Student: The target is thioredoxin from Tritrichomonadida: MSASNILVFKGDKEALTQQVISAGGLVVVDFHASWCPSCRKLAQSLPKIANEYPNVLFLKSDVDEAKDLAAAFSISSIPHCKFFKVGDDKQLNELGSVTGANNTQIYQKLKDFA

The starting antibody Fv is: VH: EVQLVESGGGLVQPGGSLRLSCAASGFTISGGSMHWVRQAPGKGLEWLGEIFIEQNSIDYADSVKGRFTISADTSKNTAYLQMNSLRAEDTAVYYCARFDEPSIRELKSYWGQGTLVTVSS VL: DIQMTQSPSSLSASVGDRVTITCRASQDVKKGLAWYQQKPGKAPKLLIYSISKLQSGVPSRFSGSGSGTDFTLTISSLQPEDFATYYCQQLYSYILTFGQGTKVEIK

Tutor: Every structure and outcome here comes from prediction, not from measurement.

Student: Numbering each chain sequentially, what happens in the first trial, with heavy-chain F52W and light-chain K31L, S50N and Y94L?

Tutor: The design is predicted to bind far worse. Originally, heavy-chain Phe52 lies against target Ser38, Lys41 and Ala101, while light-chain Lys31, Ser50 and Tyr94 meet target Ser34, Trp35 and Gln44, respectively. The mutant cannot be placed reliably, and no single mutation can be blamed.

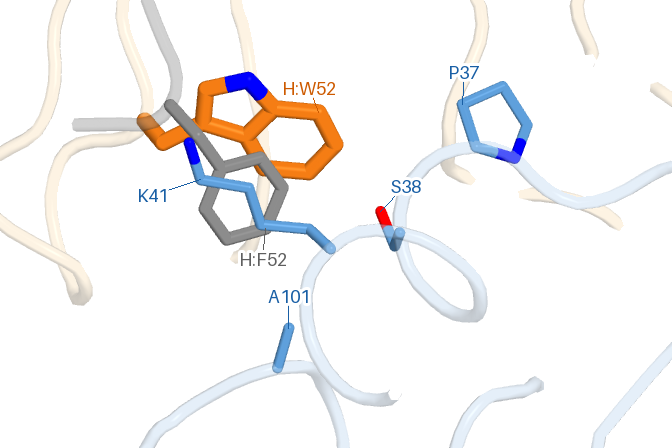
Heavy-chain F52W, with the old side chain gray, the new one orange, and target Pro37, Ser38, Lys41 and Ala101 blue. These views use one predicted model apiece and draw its polar contacts as dashes; a bond that most other predictions lack is treated as absent in the text.

Student: What about heavy-chain I104Y with light-chain K30Q?

Tutor: Predicted affinity decreases sharply, so the starting sequence remains the working design. Heavy-chain Ile104 nestles against target Val63 and Ile75 through Ile78, whereas light-chain Lys30 only grazes target Ser34. Tyrosine may be too bulky for that partly hydrophobic patch, but there is no dependable model of the mutant complex to show it.

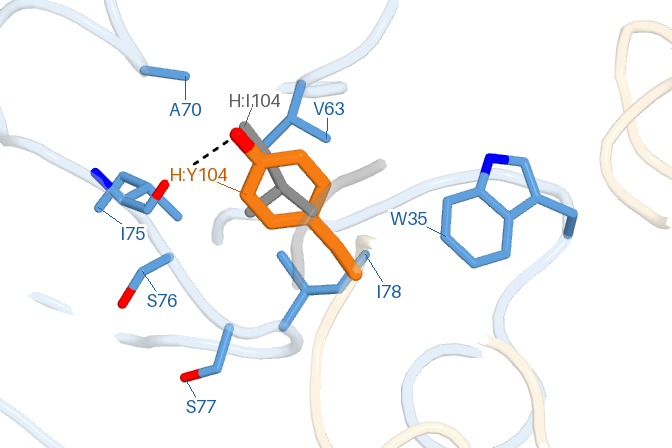
Heavy-chain I104Y beside target Val63, Ile75, Ser76, Ser77 and Ile78.

Student: And heavy-chain Q55N with light-chain K53R?

Tutor: The pair is predicted to improve binding and enters the working design. The shorter heavy-chain Asn55 still touches target Asn103 but gives up glutamine's hydrogen bonds, and light-chain Arg53 preserves the salt bridge to target Asp64. The benefit may lie elsewhere: heavy-chain Ser57 and Asp59 gain hydrogen bonds to target Gln44, and light-chain Lys30 settles against target Ser34.

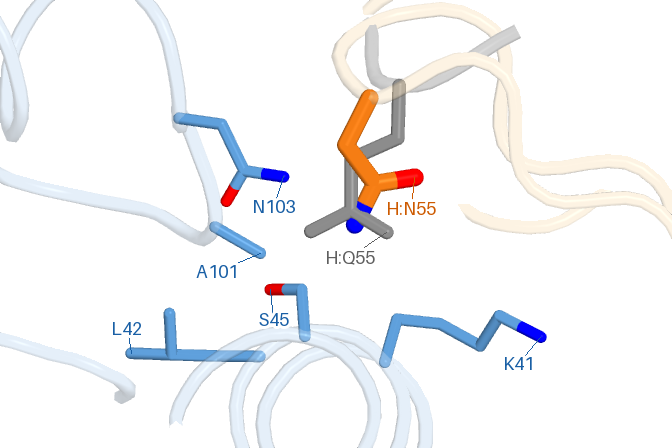
Heavy-chain Q55N near target Lys41, Ser45, Ala101 and Asn103.

Student: How does heavy-chain P102A fare?

Tutor: The calculation disfavors it. Proline only brushes target Ser76, while alanine contacts target Trp35 and forms a backbone hydrogen bond with Ile78. However, both recently gained bonds to target Gln44 disappear, and heavy-chain Leu107 leaves target Pro37. Those losses may outweigh the local gains.

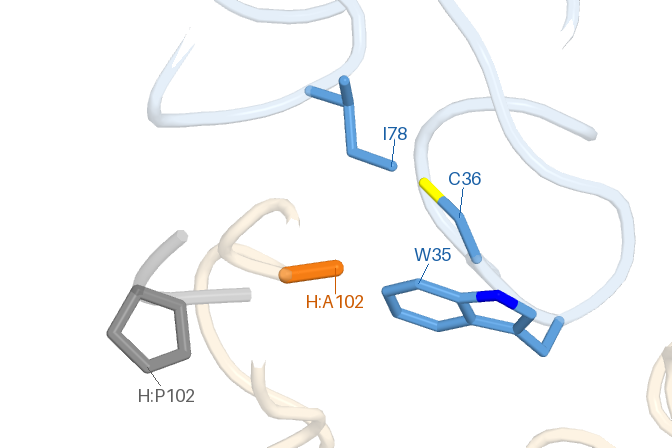
Heavy-chain P102A, with the old binder overlaid on the new pose, near target Trp35, Cys36 and Ile78.

Student: What of heavy-chain P102N together with light-chain K30Q?

Tutor: This is also predicted to bind worse. Heavy-chain Asn102 merely skims target Ser76 through Ile78, and light-chain Gln30 loses lysine's contact with target Ser34. Heavy-chain Ser57 drops its hydrogen bond to target Lys41, and heavy-chain Leu107 again leaves target Pro37.

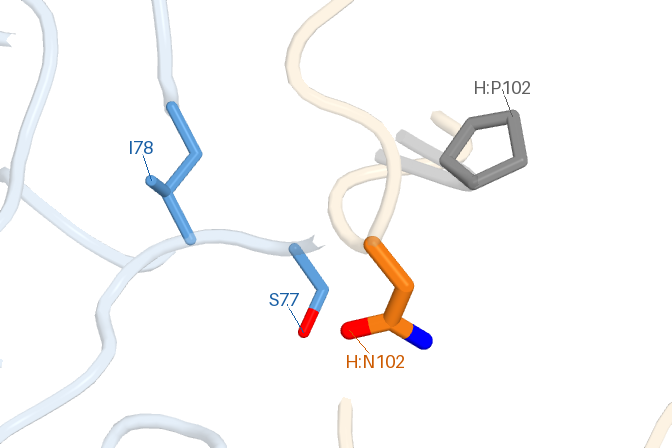
Heavy-chain P102N beside target Ser77 and Ile78.

Student: And heavy-chain P102H alone?

Tutor: Predicted affinity decreases, so proline stays. Histidine makes only glancing contacts around target Ser76 through Ile78 and Gly100. All three replacements separate heavy-chain Leu107 from target Pro37, suggesting that proline's rigid ring holds this loop in a useful shape.

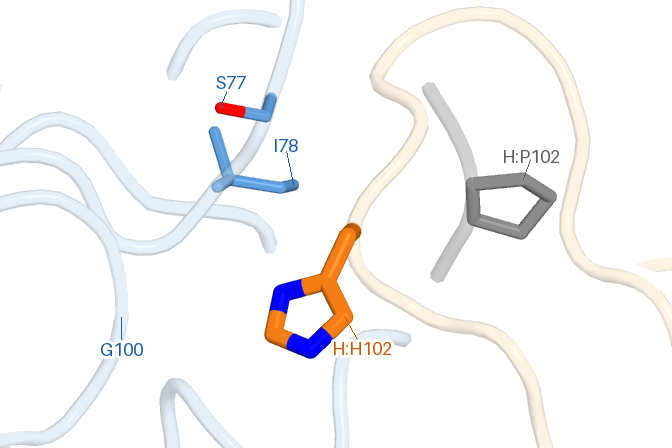
Heavy-chain P102H near target Ser77, Ile78 and Gly100.

Student: What do light-chain L91F and Y92S do?

Tutor: Predicted binding is essentially unchanged, and neither is kept. Light-chain Leu91's backbone hydrogen bond to target Arg40 gives way to a faint contact, while light-chain position 92 stays peripheral. Some contacts with target Ser34 and Gln44 also vanish, so the contacts do not readily explain the tie.

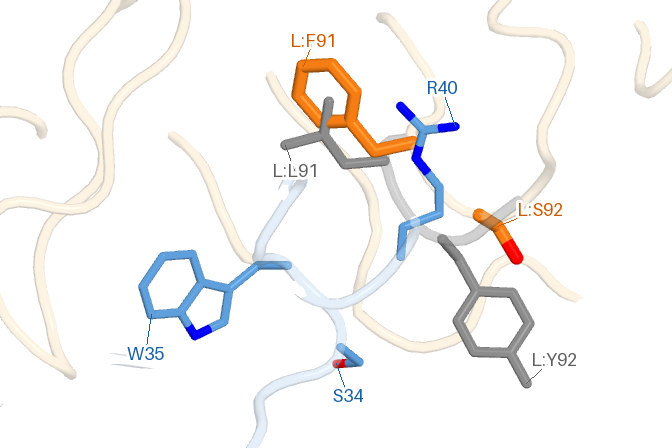
Light-chain L91F and Y92S with target Ser34, Trp35 and Arg40.

Student: What about light-chain K31R?

Tutor: The calculation favors it, and it joins the working design. Both residues are positively charged and hydrogen-bond to target Ser34 through their backbone. The gain belongs to this mutation, though the contacts leave it unexplained.

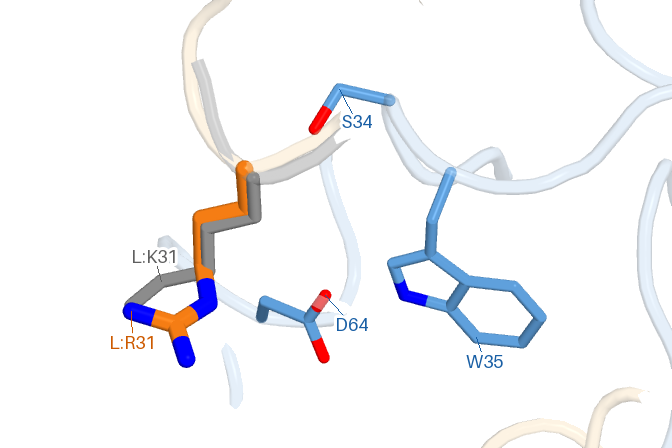
Light-chain K31R near target Ser34, Trp35 and Asp64.

Student: How does heavy-chain S33W turn out?

Tutor: It is predicted to impair binding severely. Serine scarcely reaches the target, whereas tryptophan presses against target Pro37, Ser38 and Lys41 and hydrogen-bonds to the Pro37 backbone. Yet heavy-chain Glu50, Asn55 and Asp59 lose contacts with target Lys41, Asn103 and Gln44, respectively. The large ring probably crowds its neighbors.

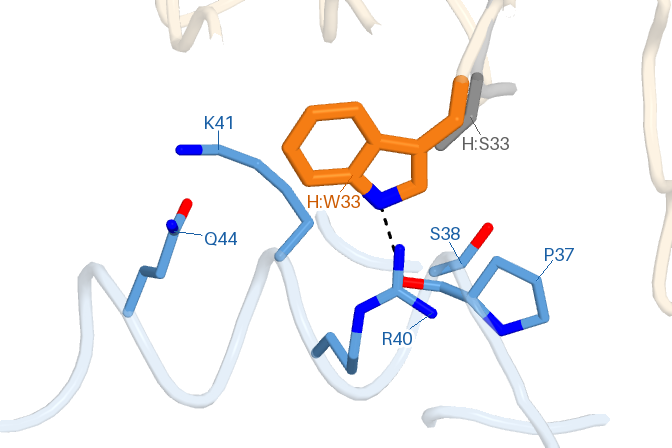
Heavy-chain S33W with target Pro37, Ser38, Lys41 and Gln44.

Student: And heavy-chain S33L with heavy-chain R105D?

Tutor: Predicted affinity increases, and both are carried forward. Leucine covers target Pro37, Ser38 and Lys41 without the losses seen with tryptophan, so it may fill the space more comfortably. Heavy-chain Asp105 gives up arginine's salt bridge to target Asp64, and heavy-chain Ile104 shifts from target Ser77 and Ile78 toward Val63. The trial does not separate the two mutations' contributions.

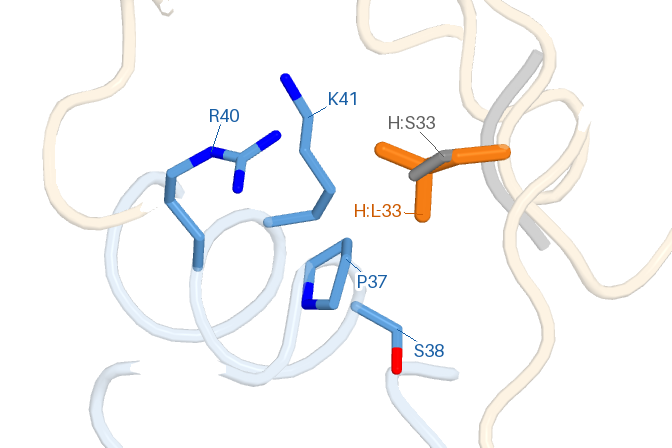
Heavy-chain S33L beside target Pro37, Ser38, Arg40 and Lys41.

Student: What follows from heavy-chain E54I, N56D and K108E with light-chain K30R?

Tutor: This version is predicted to bind better and becomes the working design. Heavy-chain Ile54 rests against target Asn102, which glutamate hardly reaches, and light-chain Arg30 keeps the contact with target Ser34. Heavy-chain positions 56 and 108 have no lasting target contact before or after. Closer packing or altered charge could be responsible.

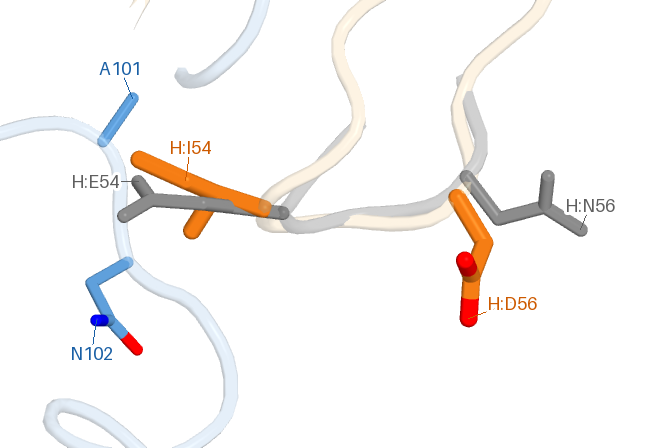
Heavy-chain E54I and N56D with target Ala101 and Asn102.

Student: What about heavy-chain S57Y and F99Y?

Tutor: They are disfavored by the calculation. Heavy-chain Tyr57 trades serine's hydrogen bond to target Lys41 for packing against Gln44 and Ser45, while heavy-chain Tyr99 meets target Pro37 as phenylalanine does. The lost bond may matter, as may adding a hydroxyl at a hydrophobic contact.

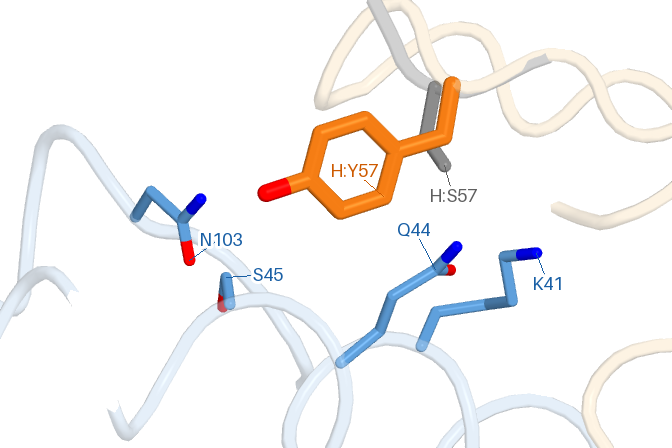
Heavy-chain S57Y near target Lys41, Gln44, Ser45 and Asn103.

Student: And heavy-chain D105Y with light-chain Y49K, L91Q and L96F?

Tutor: Predicted affinity decreases greatly. Light-chain Tyr49 lies against target Trp35, which lysine hardly touches, so losing that aromatic contact is a plausible cause. Light-chain Phe96 keeps target Arg40 and adds Pro37, light-chain position 91 stays marginal, and heavy-chain Tyr105 finds no stable partner on the target.

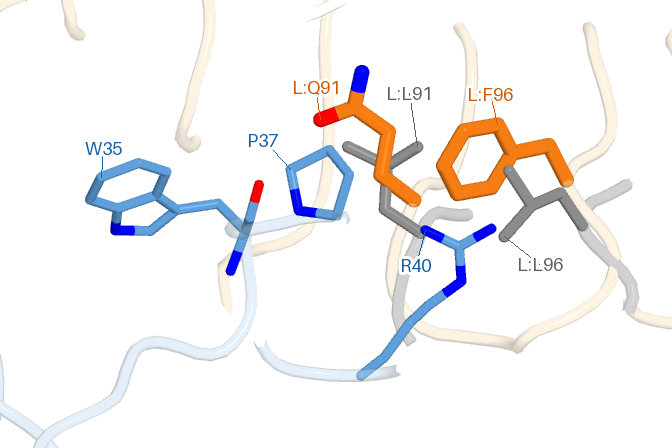
Light-chain L91Q and L96F beside target Trp35, Pro37 and Arg40.

Student: How about heavy-chain L107I with light-chain R31Y, R53H and Y94S?

Tutor: The calculation strongly disfavors the set. Heavy-chain Ile107 keeps target Trp35 but loses Pro37, and light-chain His53 loses the salt bridge to target Asp64. Light-chain Ser94 surrenders tyrosine's packing against target Arg40 and Gln44 and its hydrogen bond to Ala43. New contacts, including those of light-chain Tyr31 with target Asp64 and Glu65, apparently cannot compensate.

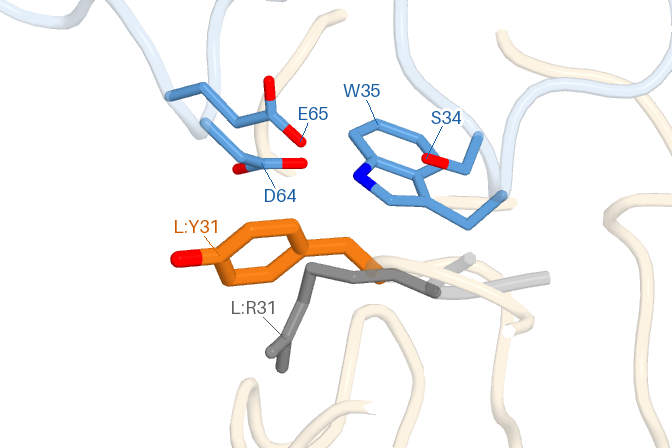
Light-chain R31Y near target Ser34, Trp35, Asp64 and Glu65.

Student: Which design comes out best overall?

Tutor: The one with heavy-chain S33L, E54I, Q55N, N56D, R105D and K108E, plus light-chain K30R, K31R and K53R. Its interface is modelled confidently, and it is predicted to bind far better than the start: VH: EVQLVESGGGLVQPGGSLRLSCAASGFTISGGLMHWVRQAPGKGLEWLGEIFIINDSIDYADSVKGRFTISADTSKNTAYLQMNSLRAEDTAVYYCARFDEPSIDELESYWGQGTLVTVSS VL: DIQMTQSPSSLSASVGDRVTITCRASQDVRRGLAWYQQKPGKAPKLLIYSISRLQSGVPSRFSGSGSGTDFTLTISSLQPEDFATYYCQQLYSYILTFGQGTKVEIK

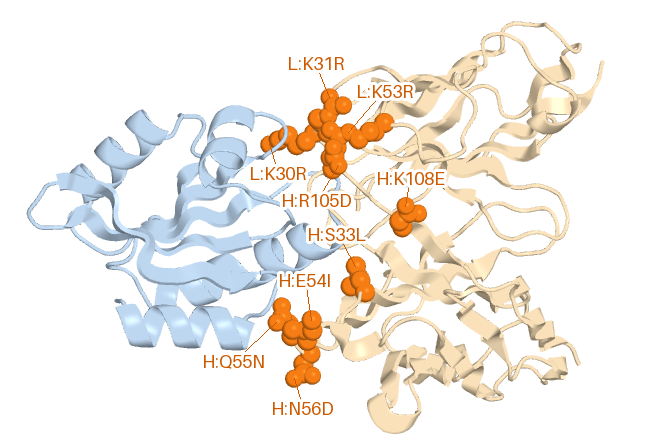
The whole final complex, with the target pale blue, the binder pale orange, and side chains that differ from the start as orange spheres.

Student: So what does this target want from a binder?

Tutor: The predictions favor hydrophobic and aromatic cover for target Trp35 and Pro37, supplied by heavy-chain Leu33, Phe99 and Leu107 and light-chain Tyr49. Nearby, heavy-chain Ile104 suits target Val63 and Ile75, and heavy-chain Pro102 seems to shape the loop.

Around that core, they favor complementary charges and hydrogen bonds. Heavy-chain Glu50, Asp59 and the small Ser57 surround target Lys41, heavy-chain Glu101 bonds to target Ser38, and light-chain Arg53 pairs with target Asp64. The rings of heavy-chain Phe52 and light-chain Tyr94 lie against target Lys41 and Arg40, respectively, and arginine is preferred to lysine at light-chain position 31.

The clearest things to avoid are tryptophan at heavy-chain position 33 and replacing heavy-chain Pro102. Less certainly, since the mutations come in groups, the predictions disfavor enlarging heavy-chain Ser57 or Ile104, removing the rings of light-chain Tyr49 or Tyr94, and losing the positive charge at light-chain position 53.